# Tuning an antibody Fv against a molybdopterin synthase sulfur carrier

The target is the sulfur carrier subunit of molybdopterin synthase from Pseudomonadota, a small protein that delivers sulfur during molybdenum cofactor synthesis.

Target sequence: MMRILFFGPVADRVKMRETQVEFNAGMTLHDVIARLGVQHPGAFSIVSFIAVNQVQIHDRQMVLNDNDEIAFMAKFSGG

Starting Fv: VH: QVQLVESGPGLVQPSQSLSITCTVSGFSGTIKSLHWVRQSPGKGLEWLGVILEEGYSLYNAAFISRLSITKDNSKSQVFFKMNSLQPNDTAVYYCDRSSGVDIGLDYWGQGTLVTVSA VL: DVLMTQSPLSLPVSLGDQASISCRSSQTLLDDDGNNGLEWYLQKPGQSPKLLIYKGSNRYYGVPDRFSGSGSGTDFTLKISRVEAEDLGVYYCFQATNGVRTFGGGTKLEIK

In silico complex, binder last:
């Protein structure tokens, strides 16, 4: 399982702060974004910042690992 | 008026841990996103990480293995802890804040010099 | 990491001159909203850095209008139309769009 976190306006639109996504070998960040974006299109339209294990990631083809933590955010102060 | 004050140890022995406290005053409510930056002669200015209003911390990948940023809203304090210091970690350490989402780092502490003995 | 390259490293001027400082990033700083996450800071001797420009071209509160930022994507410029003594110090560009935030190496504005 992977841990999914939502912050700020993204969390407000998803109406939750945390969920889980089942991990499958070869799964990429793009796969997680696509699944959650279909479920929450209004929330994912304002996502401007994505972190994997507390580091900002730009490469959506990044291969994920089991128990990875993925955070979705809109802009934050200073960013 | 928002003010930031860093309080650190000054001198640290090699391989020891560094703890710096940033005290934020002149605001009410939860601490907004607060950044840490250091400045050294060899590396200039380096961004180290940020703690968000919600308490989630993001790190410079080069420091994530030895850096922890936490806070206590009831004390208006943010805590910077870095392990395994070496002489090249000698720098002035700053805490920094922004007053808005689209504005840069408009509030800087005066900085605290941390020297790691050779 | 996004590499931020400033030029020149040192810029000697006479008071009243125009000054121009360049900053180039290794990746675009244009975000999905069409804003550039590029900031300019001035550090005077013995002081903390101070914000001058955000979003590439927006002057921060209290910054004189002789300071202007321009550029987009990867190429940015800070101009000072008439240098005053209080403008002397080290100027840094900083990117906040991509990954680990990074500073440029600095440009020292000093008297000839």
């Amino acid at each position: 399982m992977m841990r999914i976190l939502f912050f700020g306006p993204v969390a407000d639109r998803v109406k939750m702060r945390e969920t889980q996504v089942e991990f499958n070998a070869g799964m990429t960040l793009h796969d997680v974004i696509a699944r959650l974006g279909v479920q929450h299109p209004g929330a994912f339209s304002i996502v401007s910042f994505i972190a994997v294990n507390q580091v900002q990631i730009h490469d959506r083809q990044m291969v994920l690992n089991d128990n990875d933590e993925i955070a979705f955010m809109a802009k934050f102060s200073g960013g | 008026q928002v003010q930031l004050v860093e309080s650190g140890p000054g001198l640290v022995q090699p391989s020891q841990s560094l703890s710096i406290t940033c005290t934020v005053s002149g605001f009410s409510g939860t601490i907004k996103s607060l950044h840490w930056v250091r400045q050294s002669p060899g590396k200039g200015l380096e961004w180290l990480g940020v703690i968000l209003e919600e308490g989630y911390s993001l790190y410079n990948a080069a420091f994530i293995s030895r850096l922890s940023i936490t806070k206590d809203n009831s004390k208006s304090q943010v805590f910077f802890k870095m392990n395994s210091l070496q002489p090249n970690d000698t720098a002035v350490y700053y805490c920094d804040r922004s007053s808005g989402v689209d504005i840069g780092l408009d509030y800087w502490g005066q900085g605290t010099l941390v020297t790691v003995s050779a | 990491d996004v590499l931020m390259t400033q030029s020149p490293l040192s810029l000697p001027v006479s008071l009243g001159d125009q000054a121009s400082i360049s900053c180039r990033s290794s990746q675009t700083l244009l975000d999905d909203d069409g804003n550039n996450g590029l900031e300019w800071y001035l550090q005077k001797p013995g002081q903390s850095p101070k914000l001058l420009i955000y979003k590439g071209s927006n002057r921060y509160y209290g910054v004189p209008d002789r300071f202007s930022g321009s550029g987009s994507g990867t190429d940015f410029t800070l101009k000072i139309s008439r240098v005053e003594a209080e403008d002397l110090g080290v100027y840094y560009c900083f990117q906040a769009t991509n990954g680990v935030r990074t500073f440029g190496g600095g440009t020292k504005l000093e008297i000839k």

The site spans strand residues, including Leu5, Phe7, Phe49 and Met73, the loop around Gln54 to His58, and the C-terminal tail, Lys75 to Gly79.

H: and L: mark the binder's heavy and light chains; unprefixed residues belong to the target. Numbering is sequential along each chain. Every structure and binding verdict here is computed, not measured. Each step modifies the best design so far, the template, and is compared with it.

## Step 1: H:Y59S

H:Tyr59, in CDR-H2, rests against Gln54 and shares a backbone hydrogen bond with it. Predicted engagement of the target wanes with serine, so the template stays.

The backbone bond survives, but the packing goes, and H:Tyr56 loses Glu69. The ring probably helps seat this stretch of the loop.

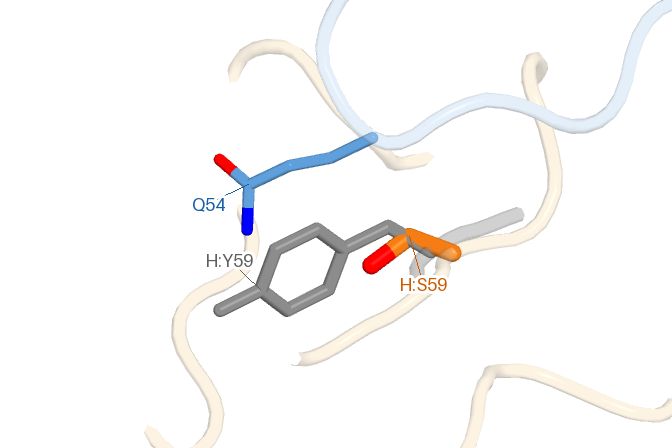
H:Y59S beside Gln54, with the old side chain gray, the new one orange and target residues blue. Throughout, dashed lines are the polar contacts of just the one model drawn; only those that persist from model to model count as bonds in the text.

## Step 2: H:E54G/L:T97N

H:Glu54 lies against Phe7 and hydrogen-bonds to the Gly8 backbone, while L:Thr97 in CDR-L3 grazes Gln56. The sequence containing both swaps is predicted to bind more loosely and is dropped.

Glycine makes no steady contact, the asparagine only brushes His58, and L:Gly99 loses its bond to Gln56. Either swap could be responsible.

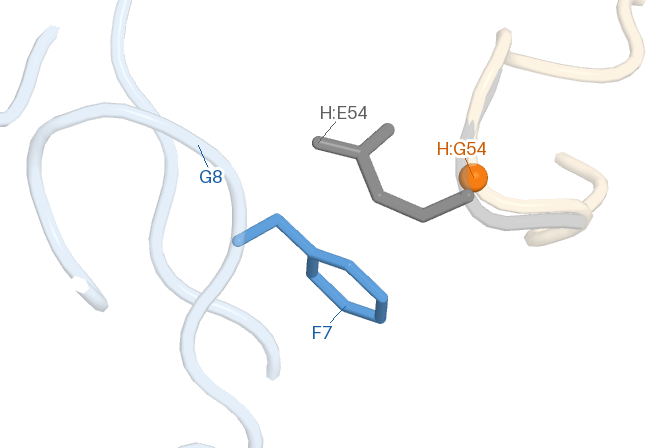
H:E54G near Phe7 and Gly8.

## Step 3: L:R101F

L:Arg101, in CDR-L3, leans on Phe76. There is reason to expect that phenylalanine makes binding stronger, and this becomes the template.

The ring contacts Phe49, Phe76 and Gly79. Arginine had no salt bridge to the target, and an aromatic group plausibly suits these largely nonpolar neighbors better.

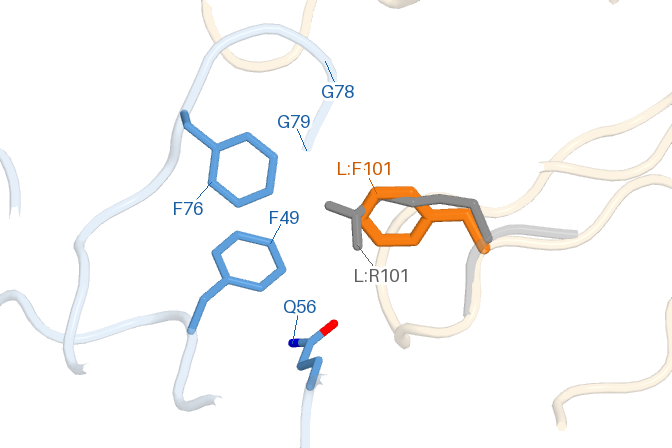
L:R101F among Phe49, Gln56, Phe76, Gly78 and Gly79.

## Step 4: H:S33P/H:L105F/L:A96S

All three old residues make glancing contacts: H:Ser33 with Phe76 and Ser77, H:Leu105 with Gly78, and L:Ala96 with Phe49, Gly78 and Gly79. Modelled binding improves, and all three swaps are carried forward.

H:Phe105 now packs against Gly78, whose lack of a side chain lets a ring approach closely. The proline and serine only skim the tail, and L:Phe101 loses Phe76. The new packing may help, but no swap is tested alone.

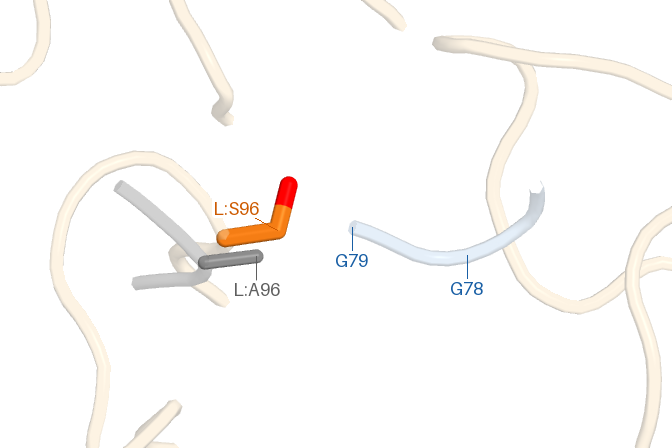
L:A96S next to Gly78 and Gly79.

## Step 5: H:Y56L/L:D31E

H:Tyr56 covers Leu5, Phe7, Gln54, Glu69 and Ala71 and hydrogen-bonds to Glu69. L:Asp31, in CDR-L1, forms a salt bridge with Lys75. With these swaps, predicted affinity falls sharply, and the template stands.

Glutamate keeps the bridge, but leucine reaches only Phe7 and Gln54. The pose shifts, pulling H:His35 off the tail and H:Val50 off Phe76. Losing tyrosine's broad face and hydroxyl is the likelier cause.

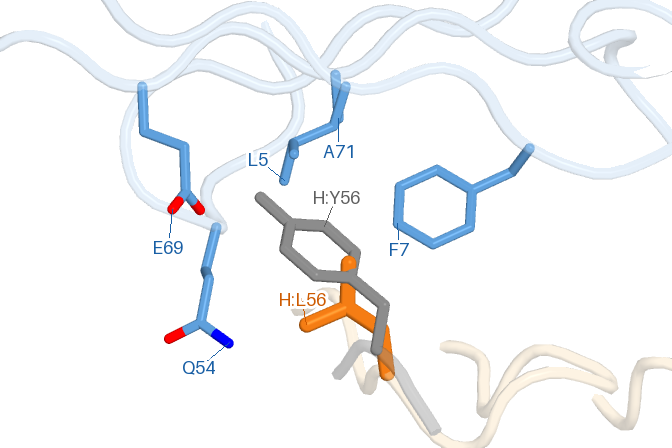
H:Y56L with Leu5, Phe7, Gln54, Glu69 and Ala71.

## Step 6: H:L52W/H:E54W/H:G100T

H:Leu52 sits against Met73 and Phe76, H:Glu54 holds Phe7 and Gly8, and H:Gly100 in CDR-H3 brushes Ser77 and Gly78. Predicted engagement wanes steeply, so none is kept.

H:Trp52 reaches Phe7, Met73 and Ser77, H:Trp54 meets Phe7 and Arg17, and H:Thr100 makes a backbone bond with Gly78. However, the pose moves, and the H:His35 and H:Val50 contacts again disappear. Two tryptophans may be too bulky for the original fit.

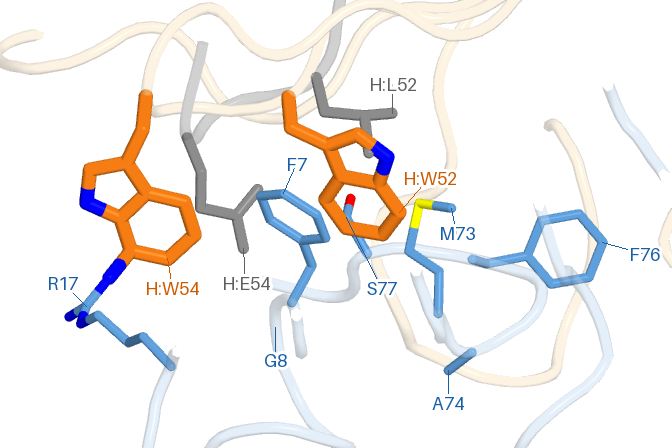
H:L52W/H:E54W with Phe7, Gly8, Arg17, Met73, Phe76 and Ser77.

## Step 7: L:V100T

L:Val100, in CDR-L3, has no steady target contact. The threonine version is predicted to bind more loosely and is set aside.

Threonine gains Gln56 and His58, but L:Asp33 loses its salt bridge to Lys75 and H:Tyr56 its packing on Glu69. Those distant losses may outweigh the local gain.

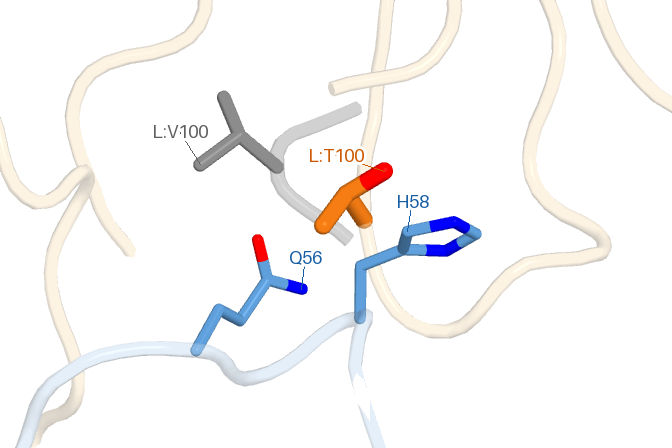
L:V100T near Gln56 and His58, with the old binder overlaid on the new pose.

## Step 8: H:S98A/L:G37K/L:N98R

H:Ser98 in CDR-H3 rests on Ser77, L:Gly37 in CDR-L1 makes no steady contact, and L:Asn98 grazes Gln56 and His58. The trio is expected to make binding stronger and enters the template.

Alanine keeps the Ser77 contact, L:Lys37 hydrogen-bonds to the Gly79 backbone, and L:Arg98 both packs against and bonds to His58. Gly79 ends the chain, so a positive charge plausibly suits its carboxylate, though the credit cannot be divided.

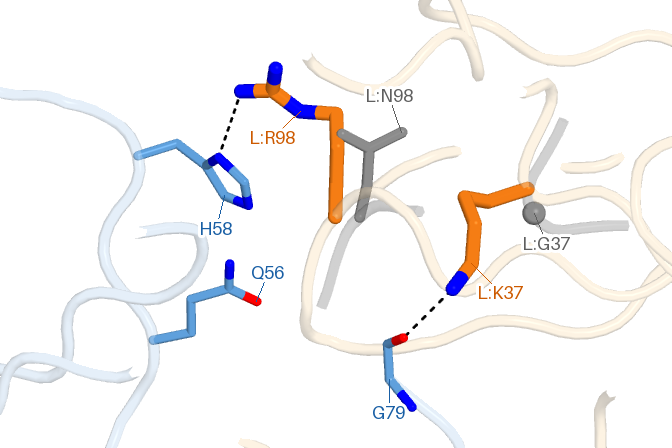
L:N98R/L:G37K with Gln56, His58 and Gly79.

## Step 9: H:S57A/H:V101I

H:Ser57 bonds to Gln54 through its backbone, and H:Val101 in CDR-H3 contacts Lys75 and Phe76. Modelled binding remains comparable, so the template is unchanged.

Both replacements keep those contacts. The backbone bond needs no hydroxyl, and isoleucine's extra carbon finds no new partner.

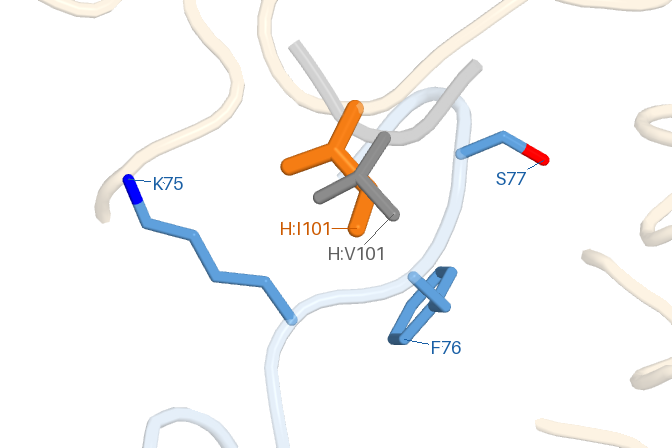
H:V101I beside Lys75, Phe76 and Ser77.

## Step 10: H:S57A/H:I103V/L:R98Q

H:Ser57 has its backbone bond to Gln54, H:Ile103 in CDR-H3 has no steady partner, and L:Arg98 holds His58. Predicted affinity is about preserved, and the template stays.

Alanine retains the bond, valine brushes Gly78, and glutamine lies against His58 without a hydrogen bond. Arginine's charge therefore seems dispensable in this combination.

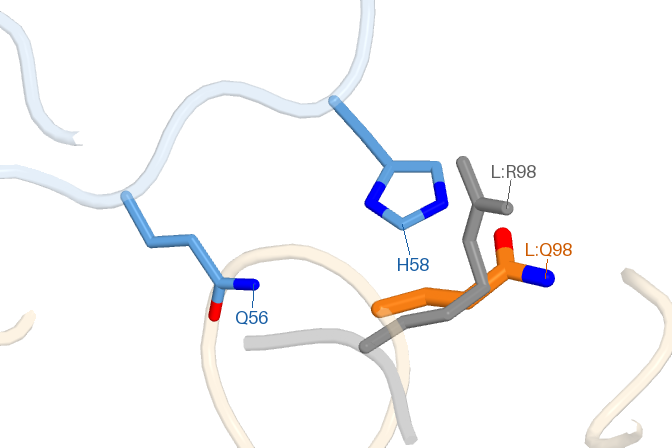
L:R98Q beside Gln56 and His58.

## Step 11: H:S57A/L:V100P

H:Ser57, backbone-bonded to Gln54, now changes alongside L:Val100, which has no lasting target contact. Predicted engagement intensifies, and both swaps join the template.

Alanine keeps the bond and proline gains no steady partner, so contacts don't explain the result. Since H:S57A appeared in two neutral combinations, proline may be helping by stiffening CDR-L3, but it is never tested alone.

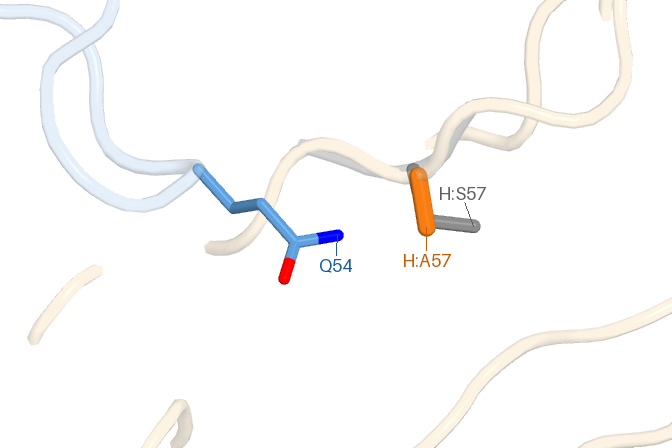
H:S57A next to Gln54.

## Step 12: H:Y56G/L:D33E/L:R98S

H:Tyr56 spans the patch around Phe7 and Glu69, L:Asp33 pairs with Lys75, and L:Arg98 leans on His58. This sequence is predicted to bind far more loosely and is discarded.

Glutamate keeps the salt bridge and serine hydrogen-bonds to His58, but glycine merely grazes Phe7, and H:Leu52 loses Met73. As in step 5, suspicion falls on removing the tyrosine.

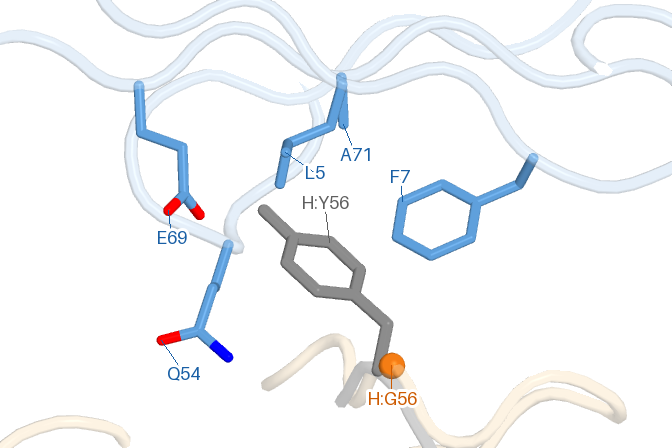
H:Y56G with Leu5, Phe7, Gln54, Glu69 and Ala71.

## Step 13: H:I103L/L:G99D

H:Ile103 now skims Gly78, while the L:Gly99 backbone hydrogen-bonds to Gln56 and His58. The pair is expected to make binding much weaker, so the template holds.

Leucine skims Gly78 too. Aspartate adds contacts with Gln56 but gives up His58, while H:Leu52 loses Met73 and H:Val101 loses Phe76. A side chain in place of glycine may disturb this close backbone approach.

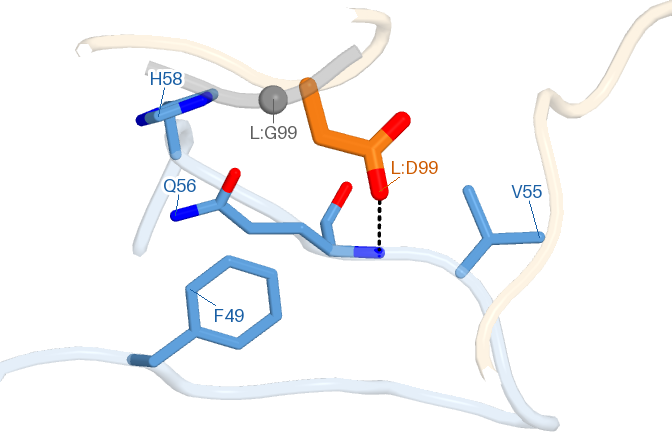
L:G99D among Phe49, Val55, Gln56 and His58.

## Step 14: H:L34V

H:Leu34, in CDR-H1, makes no steady contact with the target. Computed binding remains comparable, and leucine stays.

Valine makes none either, as fits a conservative swap outside the contact surface.

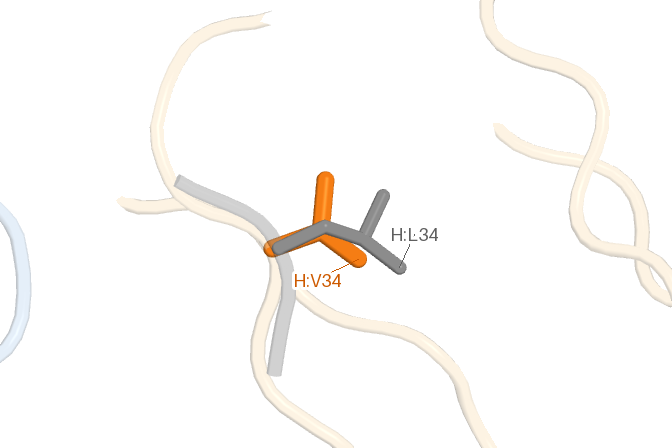
H:L34V, with no target residue close enough to draw.

## Step 15: L:F101L

In the current template, L:Phe101 lies against Gly79. With leucine, predicted affinity slips, so phenylalanine is retained.

Leucine only brushes Gly78. Together with step 3, this suggests that the flat ring matters beyond simple hydrophobicity.

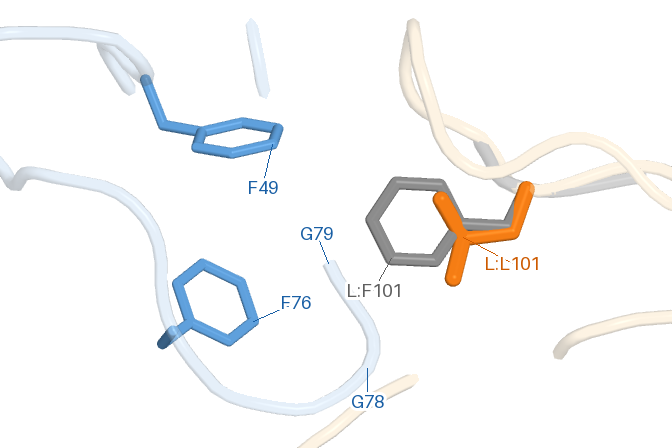
L:F101L with Phe49, Phe76, Gly78 and Gly79.

## Step 16: H:F105H

H:Phe105, in CDR-H3, now touches Gly78 only lightly. Predicted engagement persists essentially unchanged, and the template is kept.

Histidine packs against Gly78 and bonds to its backbone. The cost of shielding a polar ring from water may offset that bond.

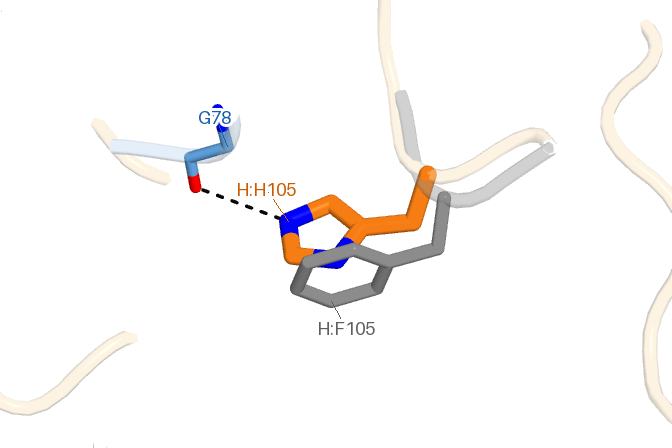
H:F105H beside Gly78.

## Step 17: H:A98L

H:Ala98 sits against Ser77. The leucine variant is predicted to bind more loosely, so alanine stays.

Leucine contacts both Ser77 and Gly78, and neighboring residues gain tail contacts too. Those gains don't explain the decline, though a spot that accepts serine and alanine may be cramped for leucine.

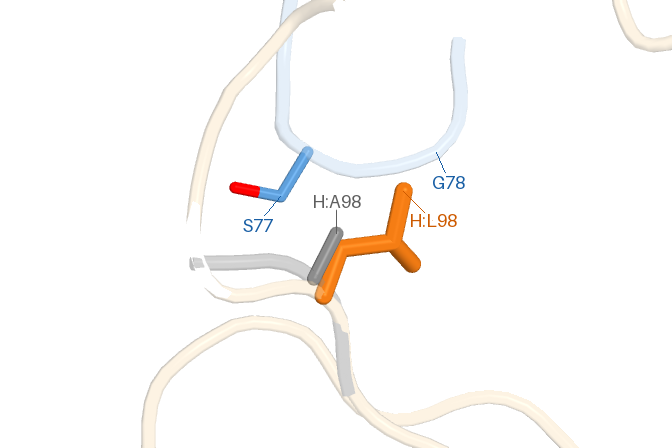
H:A98L against Ser77 and Gly78.

## The resulting design

The best design is the template from step 11, combining H:S33P/H:S57A/H:S98A/H:L105F with L:G37K/L:A96S/L:N98R/L:V100P/L:R101F. It is predicted to bind far better than the start, with a confidently modelled interface.

Final Fv: VH: QVQLVESGPGLVQPSQSLSITCTVSGFSGTIKPLHWVRQSPGKGLEWLGVILEEGYALYNAAFISRLSITKDNSKSQVFFKMNSLQPNDTAVYYCDRASGVDIGFDYWGQGTLVTVSA VL: DVLMTQSPLSLPVSLGDQASISCRSSQTLLDDDGNNKLEWYLQKPGQSPKLLIYKGSNRYYGVPDRFSGSGSGTDFTLKISRVEAEDLGVYYCFQSTRGPFTFGGGTKLEIK

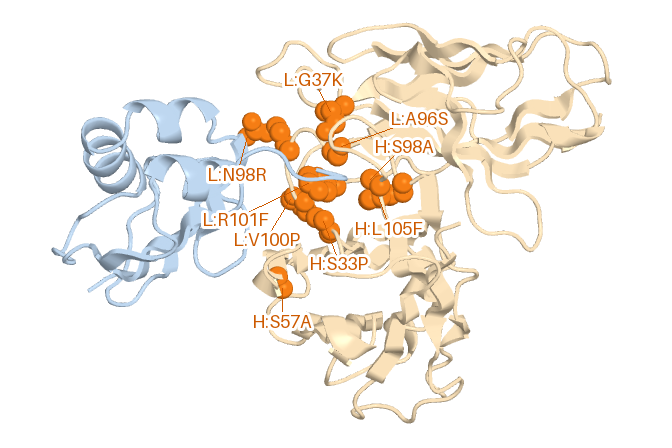
The final complex, with the target pale blue, the binder pale orange and side chains that differ from the start as orange spheres.

## What this target wants

On the strand face, the predictions favor tyrosine at H:56, covering Leu5, Phe7 and Ala71 while bonding to Glu69. Beside it, the favored designs keep H:Glu54 at Phe7 and Gly8, and H:Tyr59 against Gln54. The Gln54 to His58 loop is held largely through the binder's backbone, with glycine at L:99 and, tentatively, proline at L:100.

Along the tail, they favor modest aliphatic side chains around Phe76 (H:Val50, H:Leu52, H:Leu58, H:Val101) and acids around Lys75 (H:Asp102, L:Asp31, L:Asp33). H:His35 bonds to the Ser77 backbone, with a small residue nearby at H:98. Gly79 is best met by phenylalanine at L:101, the only gain traced to a single swap, and probably by lysine at L:37.

The predictions argue against shrinking either CDR-H2 tyrosine, placing tryptophans at both H:52 and H:54, or introducing leucine at H:98 or L:101, threonine at L:100 or, probably, aspartate at L:99. Be wary of any new contact that comes at the expense of established ones.